# Side-chain swaps in a minibinder against ribosomal protein bS16

The starting design was a helical minibinder of 91 residues, set against bS16, a protein of the small subunit of the bacterial ribosome. All structures and binding outcomes described here were computed, not measured.

Target sequence: MVKIRLTRGGAKKRPFYHIIVTDVRSARDGRNIERLGYYNPVAQGAEPRVVLDVARVDHWVGQGAQLTDKVRNLYREASKSQAAAA

Starting design: PPFSVEQLRRKAEALAKAAEKYNPEKAKALAKEIEERPLTPDQLEAKIFHIAFTLIPNEEVKEAAREYQRYKDDPELADRIFRRILRLANQ

Predicted complex (target, then binder):
């Protein structure tokens, strides 16, 4: 089963997340198939809170991928802000 | 990490400059932020993706940005992909 979820980034003291596609049936915490974007909960200035490849999310949803609740909310936020810019 | 902070900063700055013709206000604001703020490697990678994916209206650039993220563990290949992103952005 494919899931889209957040993983914590490499910086120890700054919350920062990758938005990734994983196969949760893999033996080791799901394998990272694809990185779809980033979420910065402490974004400042010109920084976006979320940058997300909405088209790739649409693709994975069409393939039956499950989204965590937080990812679903970020997907809605990104779709709205990126559609307005287009 | 395959690229140093300074390598990533230079990539982000070059891409922000290329984005100025498409979205001058946001690109200039991002370039200033990249120059002045102490950013982590993850934050710099996020800015590269943001600029390529949202500020440059070119589907080939978006596809190359996906490839760049896929091959980040191979710095020679990732750098070649980034140079292609920059060339397409400056076209």
């Amino acid at each position: 089963m494919v899931k889209i979820r957040l993983t914590r980034g490499g910086a120890k003291k700054r919350p920062f997340y990758h938005i990734i596609v994983t196969d949760v049936r893999s033996a080791r915490d799901g394998r990272n198939i694809e990185r779809l974007g980033y979420y910065n909960p402490v974004a400042q200035g010109a920084e976006p809170r979320v940058v997300l490849d909405v088209a790739r999310v649409d693709h994975w949803v069409g393939q039956g991928a499950q989204l965590t609740d937080k990812v679903r909310n970020l997907y809605r936020e990104a779709s709205k802000s990126q559609a307005a810019a287009a | 990490p395959p690229f140093s902070v300074e390598q990533l900063r230079r990539k982000a700055e070059a891409l922000a400059k290329a984005a100025e013709k498409y979205n001058p206000e946001k690109a200039k604001a991002l370039a200033k932020e990249i120059e002045e703020r102490p950013l982590t490697p993850d934050q710099l990678e996020a800015k590269i993706f943001h600029i390529a994916f949202t500020l440059i209206p070119n589907e080939e650039v978006k596809e190359a940005a996906r490839e760049y993220q896929r091959y980040k563990d191979d710095p020679e290949l990732a750098d070649r992909i980034f140079r292609r992103i920059l060339r397409l952005a400056n076209q």

The binder's third helix lay across target residues F16, Y38, P48 and V51. Its second helix and the following loop met the target loop carrying A46 and E47, while its fourth helix reached target Y38, D53 and R56. Salt bridges joined binder R37 and K47 to target E47, and binder R66 to target D53.

1. The first variant swapped Q to E at position 43, in the binder's third helix, where the glutamine had hydrogen-bonded to target R14 and rested on F16. The swap strengthened predicted binding and was kept. E43 stayed against F16 and formed a salt bridge with R14, while binder E33 gained contacts with target G45 and A46. Giving the arginine an opposite charge probably explained the gain.

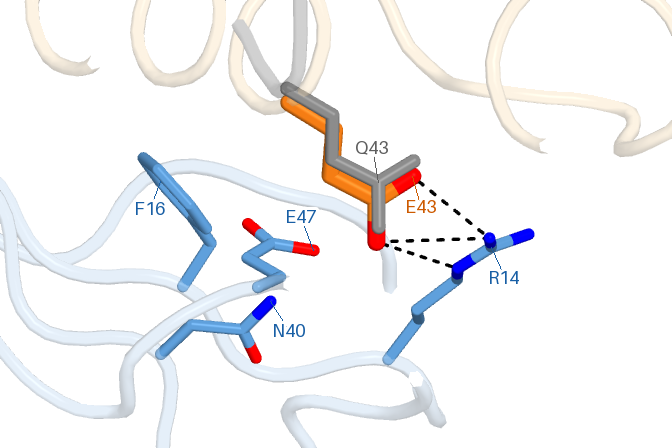
Q to E at position 43, with the old side chain in gray, the new one in orange and target R14, F16, N40 and E47 in blue. Only one of the repeated predictions is pictured each time, with dashes for its possible hydrogen bonds; the text counts only contacts that most of the models share.

2. In the second helix, L to F at position 30 replaced a leucine that lay against target A46. Our model estimated that this greatly diminished binding, and leucine stayed. The phenylalanine found no lasting partner, and hydrogen bonds from binder E33 to target A46 and from binder P38 to target R14 disappeared. The larger, rigid ring may have fitted poorly beside the target loop.

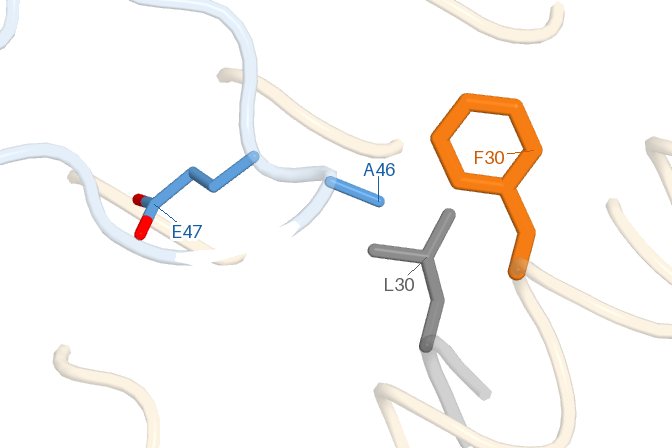
L to F at position 30, beside target A46 and E47.

3. This variant combined F to H at position 53, in the third helix, with R to E at position 66, in the fourth. Both old residues had met target D53, by packing and by a salt bridge respectively. The pair was predicted to be detrimental relative to the best design so far and was dropped. Neither new residue held a steady contact. Putting an acid near an aspartate was a plausible cause, although this variant could not separate the swaps.

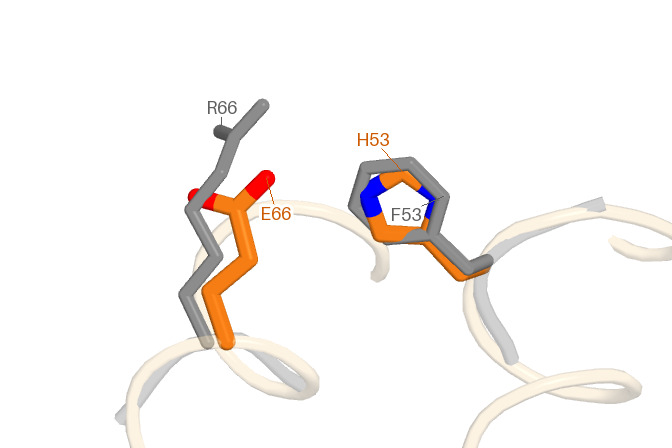
F to H at position 53 and R to E at position 66, with the old binder overlaid on the new pose and no target residue near enough to draw.

4. The swap of D to H at position 73 changed a binder loop residue that had only grazed target R35. With histidine in place, the binder appeared to roughly match the best design so far in computed binding, and the swap was not kept. H73 made no stable contact, suggesting that little was at stake here.

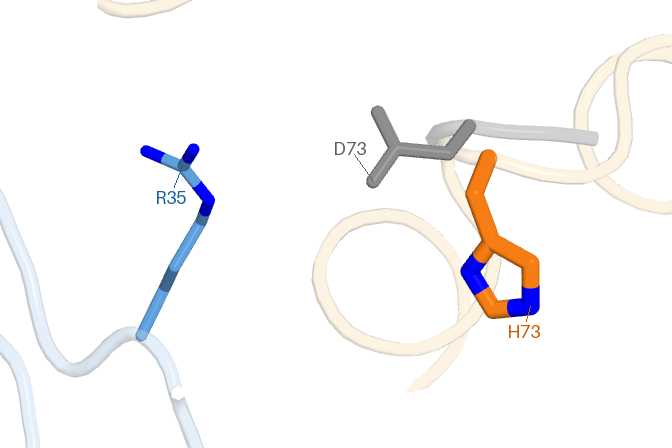
D to H at position 73, near target R35.

5. Next, L to Y at position 30 replaced the leucine resting on target A46. Affinity was expected to fall with this swap, so it was set aside. The tyrosine touched A46 and hydrogen-bonded to its backbone, but binder E33 lost its hold on target G45 and A46. As with phenylalanine, a ring here seemed to disturb its neighbor's contacts.

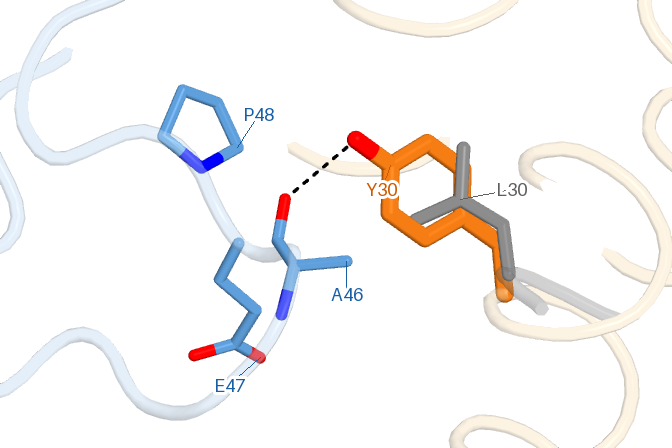
L to Y at position 30, with target A46, E47 and P48.

6. Two swaps came together in the third helix: K to Y at position 47 and F to M at position 49. The lysine had formed a salt bridge with target E47, and the phenylalanine had covered target Y38 and V51. The pair strengthened modelled binding, and both were carried forward. Y47 lay against target E47 and P48, M49 touched target Y38, and binder E43 now sat near the like charge of target E47. Broader packing on the loop may have outweighed the lost salt bridge, but neither swap was tested alone.

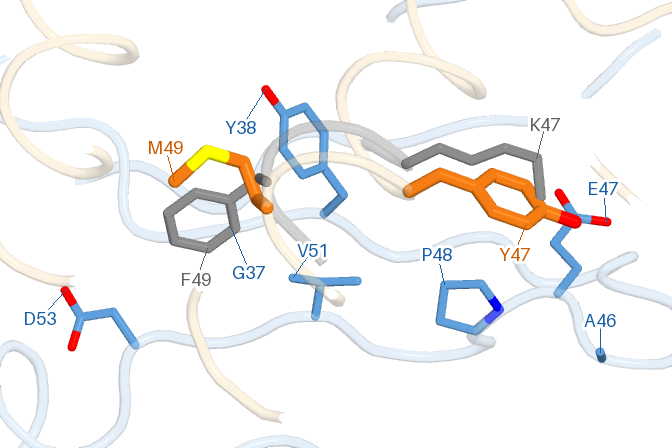
K to Y at position 47 and F to M at position 49, with target Y38, E47, P48 and V51.

7. Y to R at position 47 and M to F at position 49 then replaced the tyrosine on target E47 and P48 and the methionine on target Y38. Our model estimated little change in binding, so Y47 and M49 remained. The arginine both leaned on E47 and formed a salt bridge with it, while the phenylalanine reached target G37, Y38 and V51. These seemed to be comparable ways of covering the same surface.

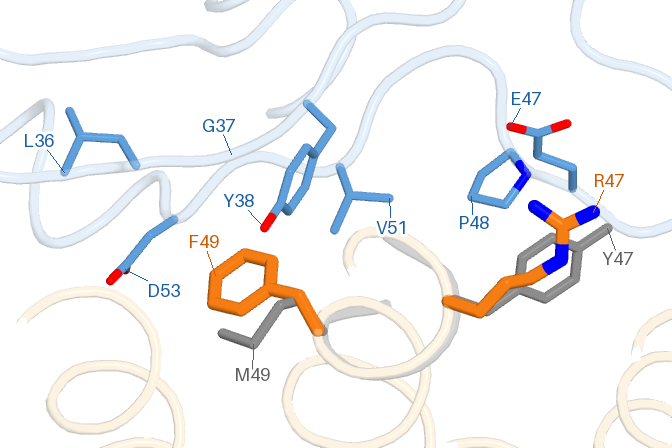
Y to R at position 47 and M to F at position 49, with target G37, Y38, E47, P48 and V51.

8. This variant reversed two charges in binder loops, R to D at position 37 and K to E at position 72. R37 had paired with target E47 while lying near target R14, and K72 had touched the like-charged target R35 and hydrogen-bonded to Y38. The combination was predicted to be highly detrimental and was discarded. D37 lost steady contact with the target. E72 gained a salt bridge to R35, but binder D73 lost its own. Losing the bridge to E47 probably mattered most, though the swaps were not separated.

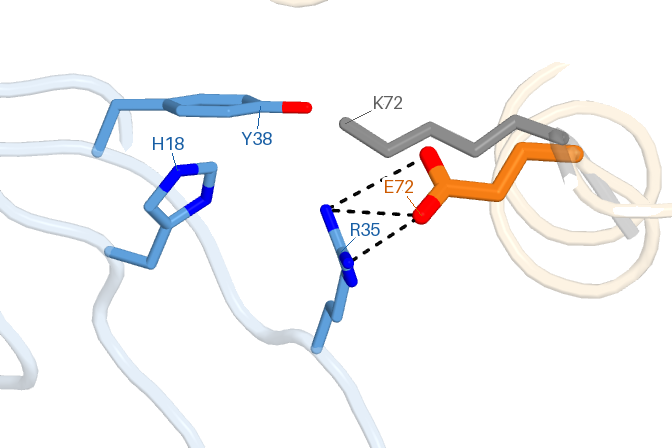
K to E at position 72, with target H18, R35 and Y38.

9. In the second helix, E to D at position 33 shortened a residue that had touched target G45 and A46 and hydrogen-bonded to the A46 backbone. With aspartate in place, the binder was predicted to outbind the best design so far, and the swap was kept. D33 stayed against A46 and hydrogen-bonded to the backbone of target E47. The shorter, less flexible side chain may have suited the distance to this loop.

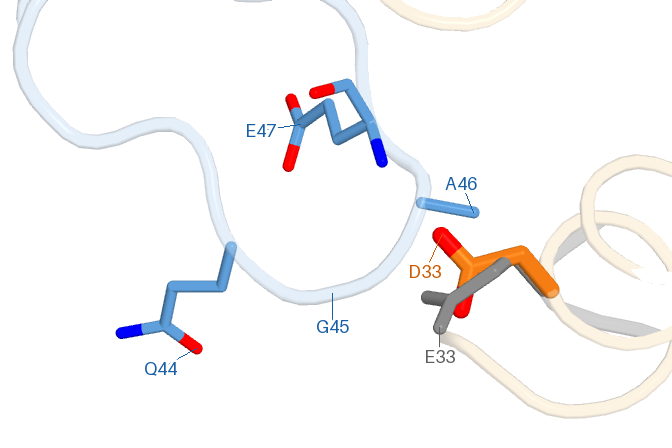
E to D at position 33, beside target Q44, G45, A46 and E47.

10. L to W at position 30 was paired with F to Q at position 53, replacing residues that had rested on target A46 and D53 respectively. Expected affinity fell, and neither swap was kept. Both new residues retained those partners, but packing was lost elsewhere, including that of binder A46 on target F16 and binder Q69 on target Y38. Given the other rings tried at position 30, tryptophan was the likelier cause, although glutamine may have contributed.

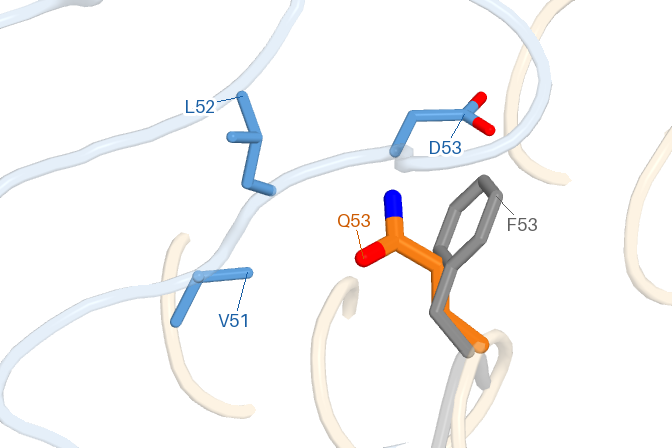
F to Q at position 53, with target V51, L52 and D53.

11. The third helix next received D to E at position 42 and A to M at position 46. The aspartate had hydrogen-bonded to target H18 and the G10 backbone and touched F16, while the alanine had sat against target F16 and Y38. The swaps left predicted binding about as it was and were not adopted. E42 preserved both hydrogen bonds, and M46 spread onto further target residues, including N40, P48 and V51. The contacts did not explain why this wider reach brought no gain.

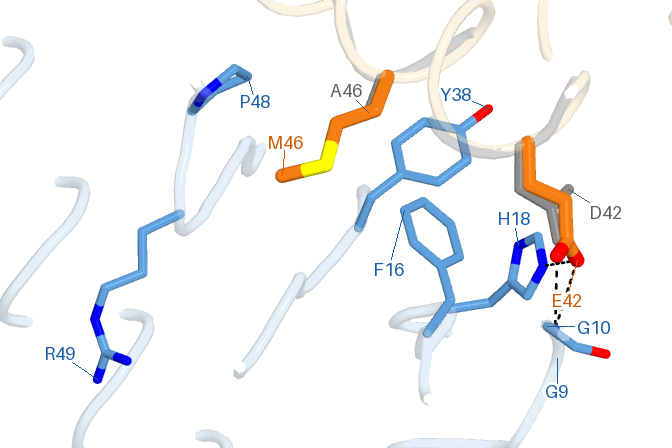
D to E at position 42 and A to M at position 46, with target G10, F16, H18, Y38 and P48.

12. This variant joined M to K at position 49 with Q to Y at position 69, in the fourth helix. The methionine had lain against target G37, Y38, V51 and D53, and the glutamine had touched and hydrogen-bonded to Y38. Our model estimated diminished binding, and the pair was dropped. K49 still lay along the target strand, but Y69 only brushed R35 and Y38, and binder K72 lost its hydrogen bond to Y38. A charge on a largely nonpolar patch, a poorly seated ring, or both could have been responsible.

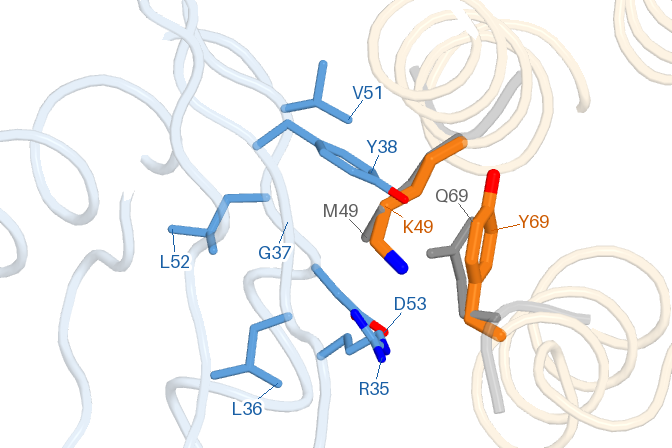
M to K at position 49 and Q to Y at position 69, with target R35, L36, G37, Y38 and V51.

13. E to Q at position 43 restored the starting residue. The glutamate had formed a salt bridge with target R14 and touched F16, while lying close to target E47. Relative to the best design so far, the swap was predicted to be beneficial, and it was kept. Q43 gave up the bridge, stayed on F16 and hydrogen-bonded to E47. The surroundings had changed since the first variant: with binder K47 gone, repulsion from E47 may have outweighed the attraction to R14.

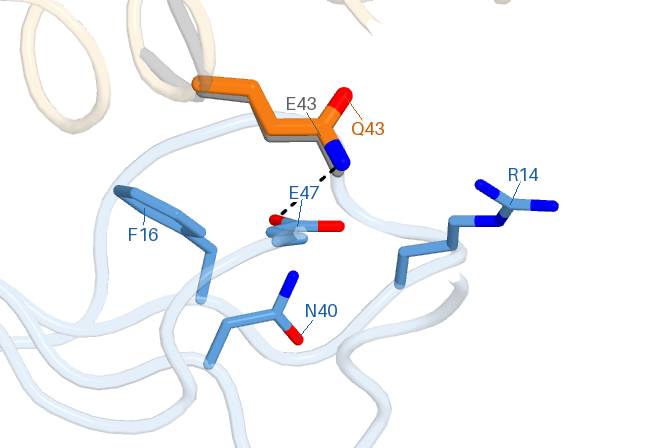
E to Q at position 43, with target R14, F16, N40 and E47.

14. Q to M at position 69 replaced a glutamine that touched target R35 and hydrogen-bonded to Y38. With methionine in place, modelled binding roughly matched the best design so far, and glutamine stayed. M69 rested on both target residues, so packing perhaps made up for the missing hydrogen bond.

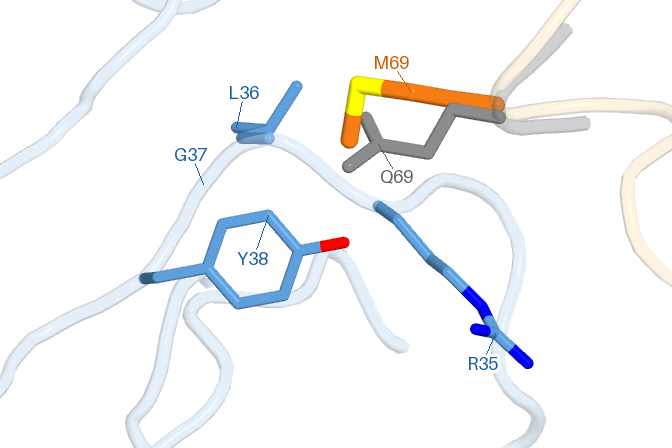
Q to M at position 69, with target R35, L36, G37 and Y38.

15. A to T at position 46 changed the binder alanine that sat against target Y38. Affinity was expected to fall sharply, and alanine was retained. The threonine touched target Y38, P48 and V51, while binder Q43 lost contact with target F16. Size alone was an unlikely explanation, since methionine had been tolerated here alongside E42. Threonine's polar hydroxyl, or its branching close to the helix backbone, may have suited this site poorly.

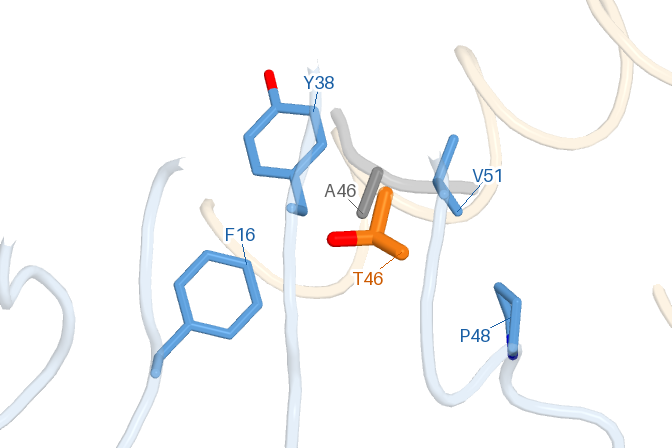
A to T at position 46, with target F16, Y38, P48 and V51.

16. E to D at position 45 shortened a third-helix residue that had scarcely reached target Y38. The swap left computed binding essentially unchanged and was not carried forward. D45 settled against Y38, but that contact apparently added little.

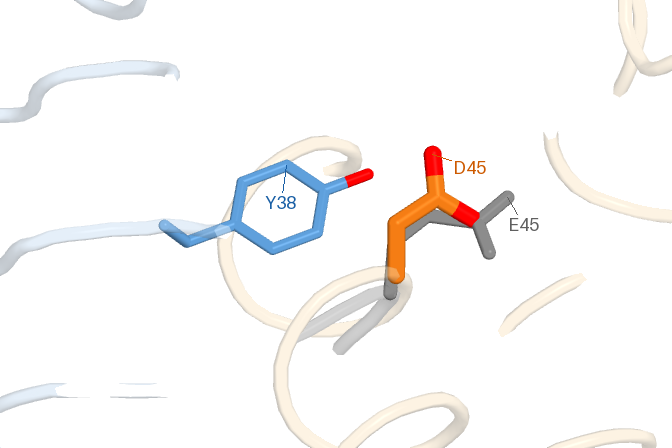
E to D at position 45, beside target Y38.

17. F to Y at position 53 added a hydroxyl to the ring lying on target D53. Our model estimated no real change in binding, so phenylalanine stayed. The tyrosine touched target V51 and L52 as well as D53, while binder R66 lost its packing against D53. These changes may have offset each other.

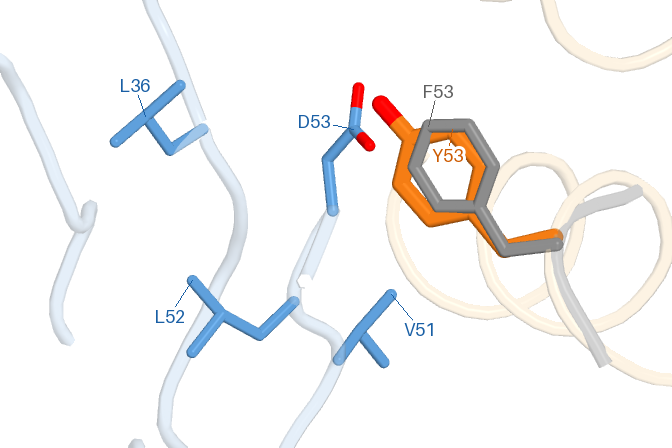
F to Y at position 53, with target L36, V51, L52 and D53.

18. F to H at position 53, this time alone, again replaced the ring on target D53. It was predicted to be about neutral relative to the best design so far and was not kept. H53 maintained the contact, although binder R66 no longer packed against D53. This tolerance pointed to the charge reversal at position 66 as the likelier problem in the third variant, though the surrounding design had since changed.

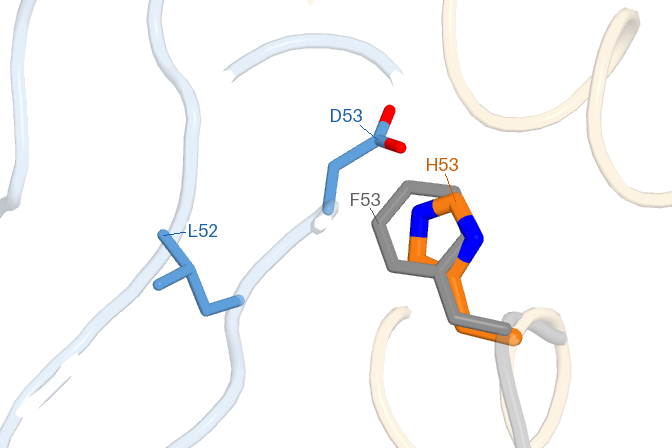
F to H at position 53, with target L52 and D53.

The best design overall came from variant 13. It differed from the start by E to D at position 33, K to Y at position 47 and F to M at position 49, with position 43 back at glutamine. Its predicted binding was far better than that of the starting design, and its interface was modelled with confidence.

Final design: PPFSVEQLRRKAEALAKAAEKYNPEKAKALAKDIEERPLTPDQLEAYIMHIAFTLIPNEEVKEAAREYQRYKDDPELADRIFRRILRLANQ

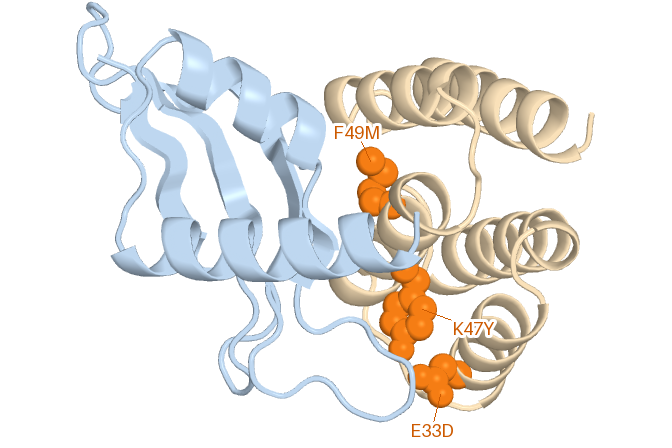
The whole final complex, with the target in pale blue, the binder in pale orange and the side chains that differ from the start as orange spheres.

The predictions favored a binder that held the target loop from Q44 to P48 from several sides. That meant leucine at binder position 30, a short hydrogen-bond acceptor at 33, an arginine at 37 to pair with target E47, and a side chain at 47 able to lie along the loop. Tyrosine at 47 with methionine at 49 served about as well as arginine with phenylalanine. Position 43 depended on its surroundings, favoring glutamate in the starting design and neutral glutamine once it lay close to target E47.

Across the rest of the interface, the favored designs had an acid at binder position 42 for target G10 and H18, nonpolar residues at 46 and 49 against target Y38, and an arginine at 66 for target D53. Binder H50 covered target P48 and V51 but was never varied. Position 53 accepted several rings, and single swaps at 45, 69 and 73 made little difference. The predictions argued against aromatic rings at 30 and threonine at 46. Less directly, because the evidence came from paired swaps, they also disfavored acids at 37 or 66, and lysine at 49 together with tyrosine at 69.